Recognition of TsaE by a nanobody

TsaE is a bacterial protein that helps make threonylcarbamoyladenosine, a modified nucleoside of tRNA. The site studied here lay mainly on its β-strands, together with adjoining loops and one helical residue.

Target sequence: MRVVTLYTDNEHDTFRMGVAMGELCEAGDILALWGELGAGKTLLTRGVARGLGIPAHIPITSPTFTFINEYDGRLHLYHLDLYRISHPDELETLPWKECLFGGGVAVIEWPDRLGDQLPRERWDVRIVVTGDENRTIQLEGHGERQEGRLERWADRCQEKRPIPSV

Starting nanobody (VHH): QVQLQESGGGLVQPGGSLRLSCAASGLTSSNYSRSWYRQAPGKERELVATTSAGGGTTQYADSVKGRFTISRDNAKNTVSLQMNSLKPEDTAVYYCNLIDFRPGRSDQYWGQGTQVTVSS

Modelled complex:
Amino acid sequence: MRVVTLYTDNEHDTFRMGVAMGELCEAGDILALWGELGAGKTLLTRGVARGLGIPAHIPITSPTFTFINEYDGRLHLYHLDLYRISHPDELETLPWKECLFGGGVAVIEWPDRLGDQLPRERWDVRIVVTGDENRTIQLEGHGERQEGRLERWADRCQEKRPIPSV
Amino acid sequence: QVQLQESGGGLVQPGGSLRLSCAASGLTSSNYSRSWYRQAPGKERELVATTSAGGGTTQYADSVKGRFTISRDNAKNTVSLQMNSLKPEDTAVYYCNLIDFRPGRSDQYWGQGTQVTVSS
Repeated sequence: MRVVTLYTDNEHDTFRMGVAMGELCEAGDILALWGELGAGKTLLTRGVARGLGIPAHIPITSPTFTFINEYDGRLHLYHLDLYRISHPDELETLPWKECLFGGGVAVIEWPDRLGDQLPRERWDVRIVVTGDENRTIQLEGHGERQEGRLERWADRCQEKRPIPSV
Repeated sequence: QVQLQESGGGLVQPGGSLRLSCAASGLTSSNYSRSWYRQAPGKERELVATTSAGGGTTQYADSVKGRFTISRDNAKNTVSLQMNSLKPEDTAVYYCNLIDFRPGRSDQYWGQGTQVTVSS
């Protein structure tokens, strides 16, 4: 398995890293976001949305109580927050399979709640708080398609590019 | 269980060099990152250099690019920071950091720190 470690030293850079990921997303991409509460998962997701061309004025907020929010961009974005899922039976009432396998882009906060149902073909983004504004972020591609794209994703995520206007 | 010990700090004149070393014990996996952070008096801790277990990704703070080199010796579980062309603004306590990435919750470890002082 191939992994790349990245870092950010402020919120703007974490957001910009998300923009890079969103610009590179292809149909069917699944991003599993790992990290403690407040690590920057929703901030990264806002970046992904911007990189998909979703207008800046559209609020991207964590769907902690609704579990799933959807947005139209270059690809359809499904934003899942499974924080409040405490038992696997609760997943049966959510259309999570339609989100993950519907040909858009899925961003999943708290992916551990899917357990063994978390797809093998995915991106894992692990965010570790290393200081007040510092984050260490591991990007891992699971599956042949993701592994073949990892180097390009890592390179783009390290660039200090202007945030695109929408 | 993971323990980190820094060494190699000291007093040096501007333009001089130091080599920091961080030995790790208690490692049970190979999916980890090794980093150096520094903290000057009255400032926030900042990243200096990082490298990952997967290879191919080494990153440096802009302020140290071209002057500092991070390297790993996996056989000795040691990461080193070669610091050349040192400047007074490099004065800080330097900490090594290890993150053991796990599918659920990643574990983070810090060393005790080693002082680097750059003064004429």

One part of the site centred on the target's Thr5 and Tyr7, with Gln158 nearby; the other ran through Arg126 to Gly131 and Asn134 to Gln138. Residues are numbered sequentially along each chain, not by an antibody scheme. All structures and binding outcomes described here were predicted by computer, and none was measured. Each candidate carried one mutation in the binder and was compared with the working design, the best found up to that point.

1. S33V replaced the binder's CDR1 Ser33, which rested against the target's Thr5. The predicted hold on TsaE became far looser, and the starting nanobody remained the working design. No reliable bound structure emerged. Valine is bulkier than serine and lacks its hydroxyl, but which difference mattered was unclear.

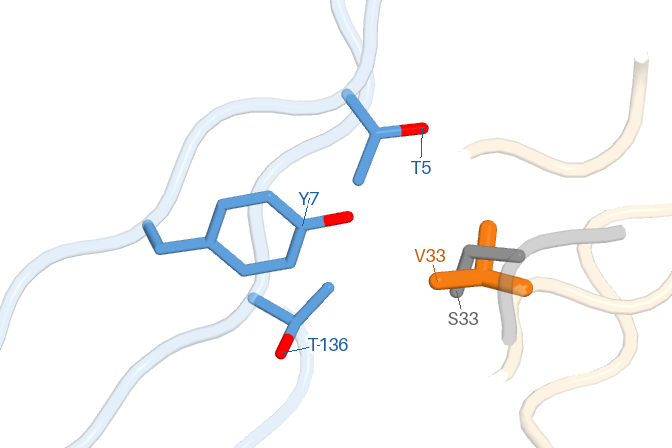
S33V beside target Thr5, Tyr7 and Thr136, with the old side chain in gray, the new one in orange and target residues in blue. These views use one predicted model apiece and draw its polar contacts as dashes; only those that persist from model to model count as bonds in the text.

2. G54L added a side chain to Gly54 in CDR2, which only grazed the target's Val3. With leucine, predicted binding came out much weaker than for the working design. The complex could not be modelled with confidence. Glycine permits backbone angles that leucine disfavors, and the CDR2 turn may have needed them.

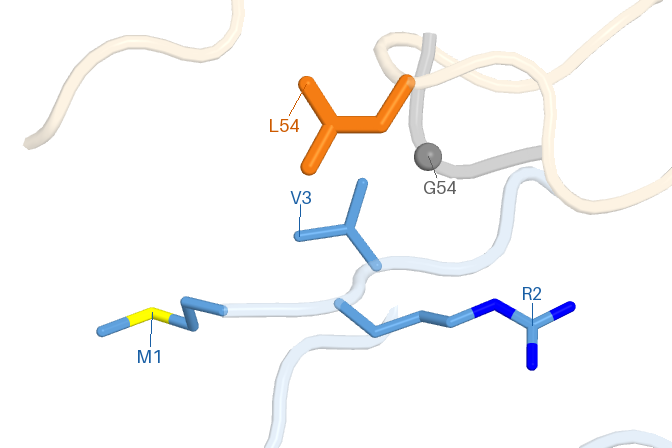
G54L with target Met1, Arg2 and Val3.

3. Q59L altered CDR2 Gln59, which hydrogen-bonded to the backbone of target Thr5 and lay against Tyr7 and Gln158. The modelled binder appeared to bind far less tightly. Its placement became uncertain. A leucine side chain can pack but cannot hydrogen-bond, so losing the link to the target's backbone was a likely cause.

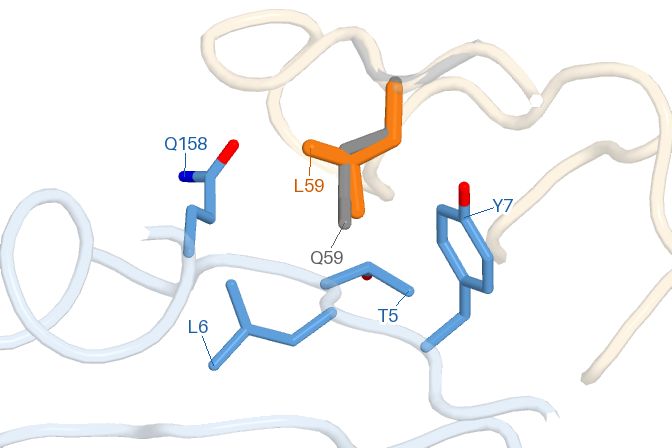
Q59L laid onto the earlier design's pose, with target Thr5, Leu6, Tyr7 and Gln158.

4. R102W changed CDR3 Arg102, whose backbone formed a hydrogen bond with the target's Arg126. Introducing tryptophan severely impaired predicted binding. No dependable pose was found. Tryptophan has the same backbone groups, so the old contact did not explain the loss; the large ring may have reshaped the loop.

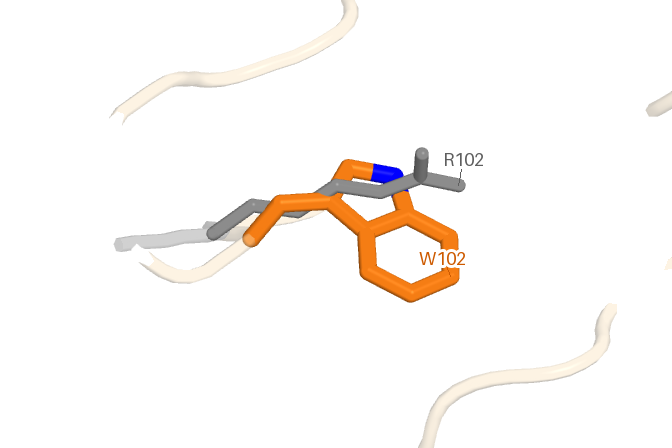
R102W, with no target residue close enough to be drawn.

5. S106G removed the side chain of CDR3 Ser106, which brushed the target's Arg126 and Val128. For this candidate, computed binding deteriorated sharply. The binder had no well-defined position on the target. Such light contacts seemed too small to account for this, and glycine may instead have made CDR3 too flexible.

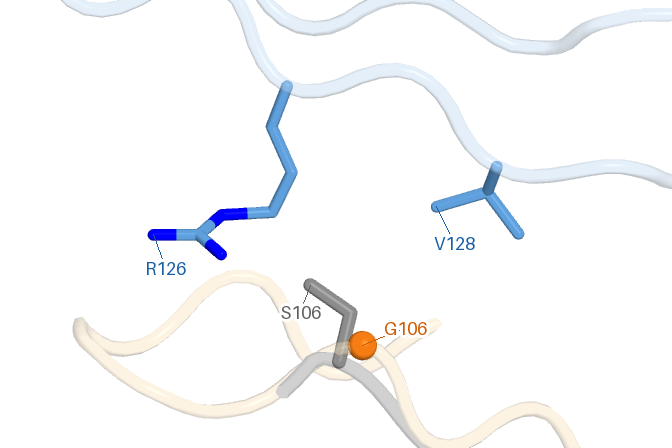
S106G with target Arg126 and Val128.

6. N31G removed the amide through which CDR1 Asn31 hydrogen-bonded to the target's Gln138. The effect was a much looser predicted hold, and no trustworthy complex was obtained. Glycine could not supply that side-chain bond and may also have loosened CDR1.

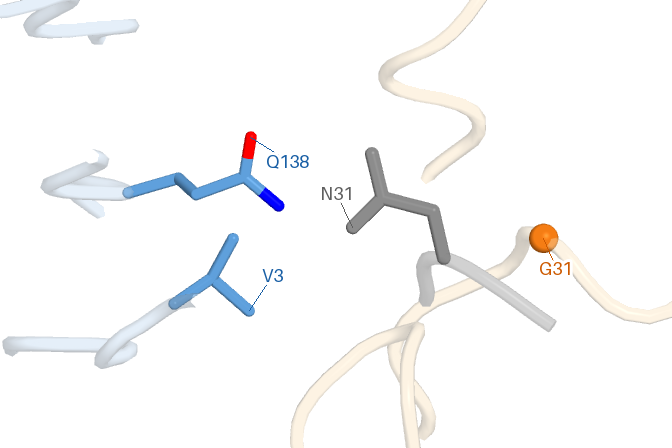
N31G with target Val3 and Gln138.

7. T57F put an aromatic ring in place of CDR2 Thr57, which lay in marginal contact with the target's Val4 and Thr5. Predicted binding came out far weaker than for the working design. The docking was unresolved. Possibly the ring found no room beside the strand, since a light contact need not mark an empty pocket.

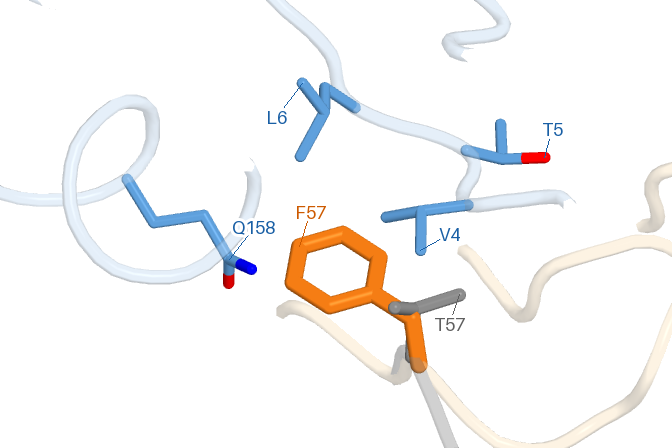
T57F laid onto the earlier design's pose, with target Val4, Thr5, Leu6 and Gln158.

8. I99T replaced CDR3 Ile99, which packed against the target's Val128 and Thr136. In the prediction, the binder held the target much less tightly, with no credible bound arrangement. Threonine keeps isoleucine's branching but is shorter and polar, so it probably covered the valine and the threonine methyl of the target poorly.

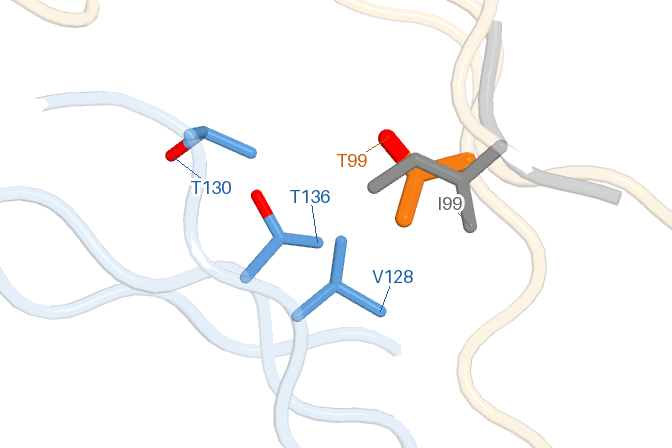
I99T laid onto the earlier design's pose, with target Val128, Thr130 and Thr136.

9. S52D introduced a negative charge at CDR2 Ser52, which scarcely reached the target's Thr5. The mutation improved predicted binding, and this candidate became the working design. Asp52 made the same glancing contact, so the contacts did not explain the gain. A carboxylate can accept hydrogen bonds from a threonine hydroxyl or a backbone amide, but this model showed no such bond to the target.

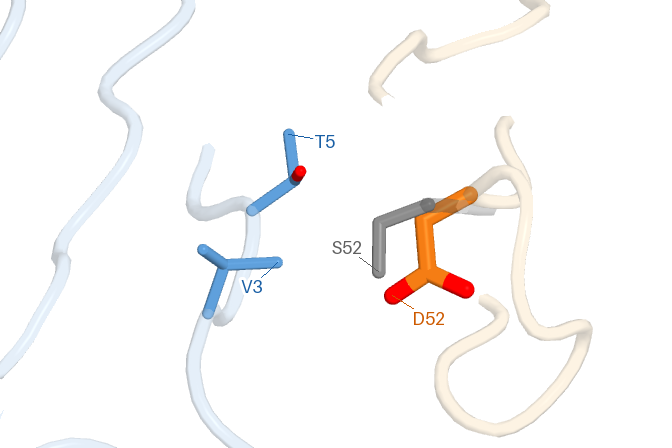
S52D with target Val3 and Thr5.

10. N31D, made with Asp52 in place, exchanged the binder's Asn31, still bonded to target Gln138, for an acid of similar shape. Binding was predicted to deteriorate greatly, and the mutation was dropped. Asp31 kept no stable contact with TsaE. The binder's Thr50 also lost its hydrogen bond and packing with target Tyr7, although its Phe101 gained contact with Val128 and Thr136. As with glycine, removing the amide was costly, and here it seemed to shift the wider interface.

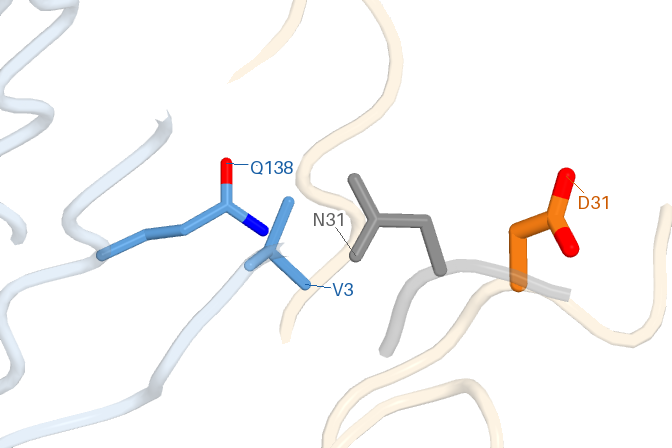
N31D with target Val3 and Gln138.

11. T50I replaced CDR2 Thr50, which both hydrogen-bonded to the target's Tyr7 and packed against it. The predicted hold became tighter, and Ile50 joined Asp52 in the working design. The isoleucine lay against target Thr5. Backbone groups of the binder's framework formed new hydrogen bonds, Arg45 with target Asn134 and Leu47 with Asp9, while Phe101 reached Val128. The bond from the binder's Asn31 to Gln138 disappeared, so it was not indispensable. The nonpolar side chain probably seated the binder better, outweighing the polar contacts lost.

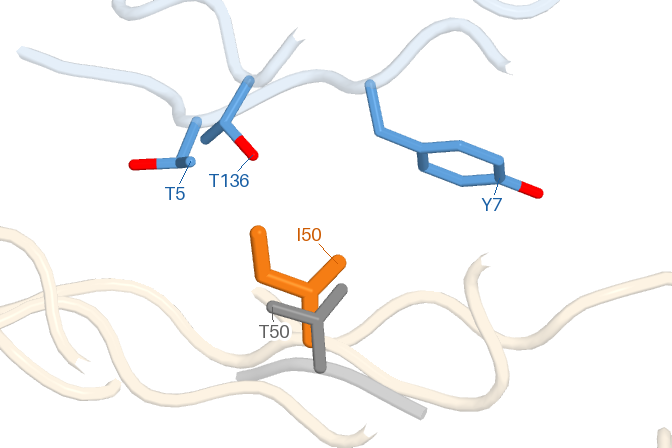
T50I with target Thr5, Tyr7 and Thr136.

12. P103V altered CDR3 Pro103, which made only faint contact with the target's Trp34 and Arg126. With valine, computed binding came out far weaker than for the working design. No convincing pose remained. Proline restricts the backbone and may have held the loop so that the binder's nearby Phe101 could meet the target.

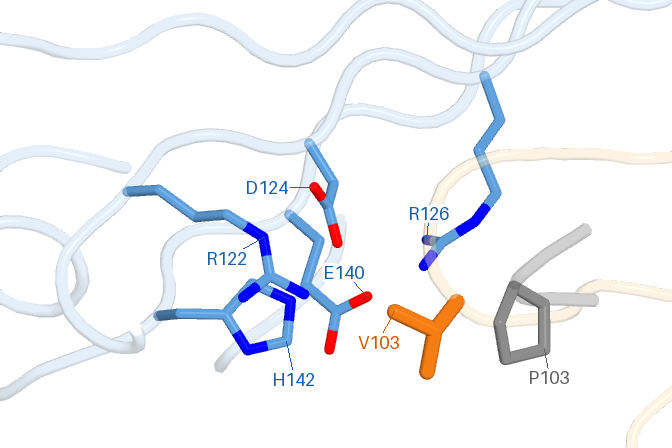
P103V laid onto the earlier design's pose, with target Arg122, Asp124, Arg126, Glu140 and His142.

13. D52F replaced the binder's Asp52, which by now packed against target Val4 and Thr5 and hydrogen-bonded to both the backbone and side chain of Thr5. The modelled binder appeared to bind much less tightly, so aspartate was kept. The phenylalanine candidate could not be placed reliably. Its ring could form none of those bonds and was probably too large for a position that had accepted serine and aspartate.

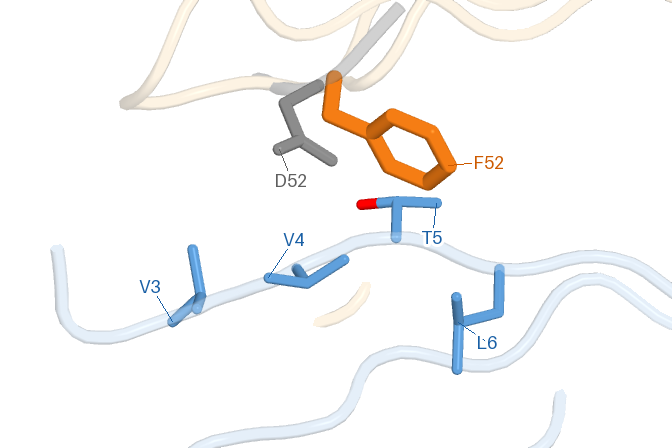
D52F laid onto the earlier design's pose, with target Val3, Val4, Thr5 and Leu6.

14. S33V was introduced into the design carrying Ile50 and Asp52, where the binder's Ser33 only skimmed target Thr5. The mutation improved predicted binding and was carried forward. Val33 packed against Thr5, plausibly closing a small gap beside Ile50. The same mutation had been very harmful in candidate 1, so its effect evidently depended on the earlier CDR2 mutations, though their separate roles were not established.

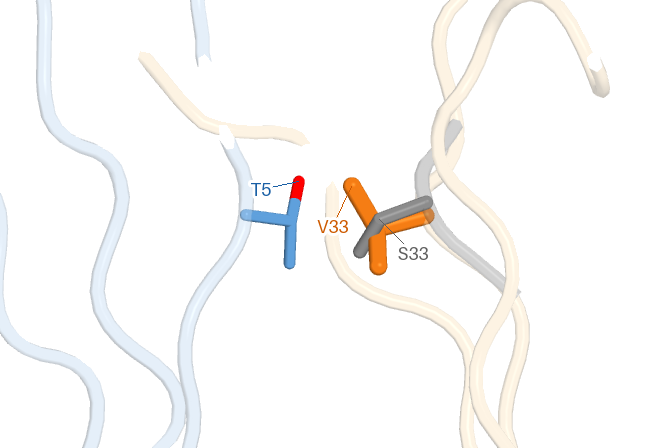
S33V with target Thr5.

15. N97W enlarged Asn97, at the base of CDR3, which was just within reach of the target's Thr130. For this candidate, predicted binding deteriorated steeply, and the working design stood. The bound geometry was left in doubt. The indole may have crowded the binder's Tyr37 and Trp110, which already lay against Thr130.

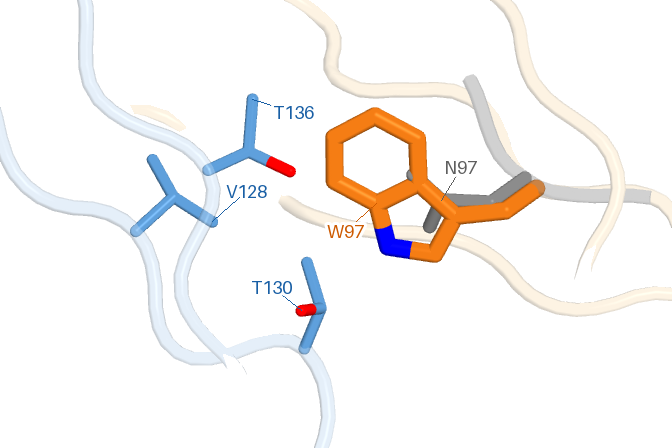
N97W laid onto the earlier design's pose, with target Val128, Thr130 and Thr136.

16. I50T restored threonine in place of the binder's Ile50, which now packed against both Thr5 and Tyr7 of the target. The predicted hold became far looser, and isoleucine was retained. Thr50 regained its hydrogen bond to Tyr7 and still lay against it, but no longer packed on Thr5. The binder's Arg45 lost its bonds to Asn134 and the Thr130 backbone. Together with candidate 11, this suggested that nonpolar bulk here was worth more than a bond to the tyrosine.

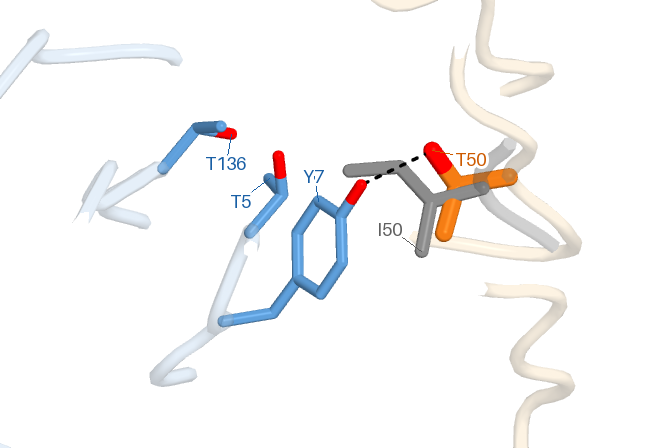
I50T with target Thr5, Tyr7 and Thr136.

The best design overall was candidate 14, which combined S33V, T50I and S52D. It was predicted to bind far better than the starting nanobody, and its interface was modelled with confidence.

Final sequence: QVQLQESGGGLVQPGGSLRLSCAASGLTSSNYVRSWYRQAPGKERELVAITDAGGGTTQYADSVKGRFTISRDNAKNTVSLQMNSLKPEDTAVYYCNLIDFRPGRSDQYWGQGTQVTVSS

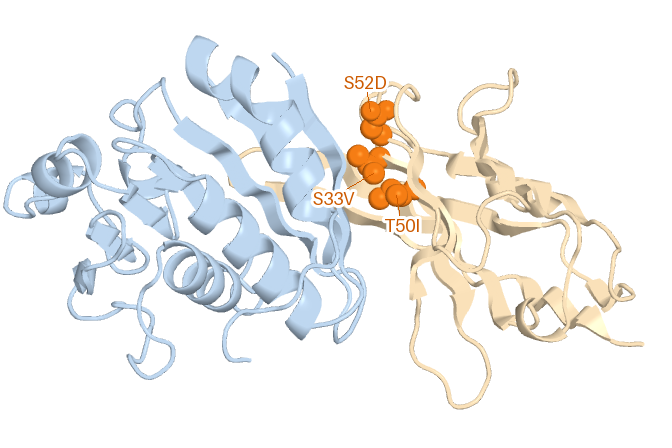
The whole final complex, with the target in pale blue, the binder in pale orange and the side chains that differ from the start as orange spheres.

The predictions favored a binder that covered both parts of the site with close-fitting nonpolar side chains and hydrogen-bonded to the target's backbone. Over target Thr5 and Tyr7, this meant isoleucine at binder position 50, valine at 33 once Ile50 and Asp52 were present, and a glutamine at 59 able to reach the Thr5 backbone. Position 52 did best with aspartate, although it was not among the main contacts of the final model. Over target Val128 and Thr136, the predictions favored hydrophobic Ile99. Beside it, the binder's Phe101 spread from Arg126 to Gln138 and its Gln108 bonded to the Val129 backbone, while framework Tyr37, Arg45, Leu47 and Trp110 engaged Tyr7, Asp9, Thr130 and Asn134; these binder positions were never varied.

The predictions disfavored bulky replacements at binder positions 52, 54, 57, 97 and 102, threonine at 50 or 99, and leucine at 59. They also favored keeping Asn31, Pro103 and Ser106, which may have shaped their loops despite modest contact with TsaE.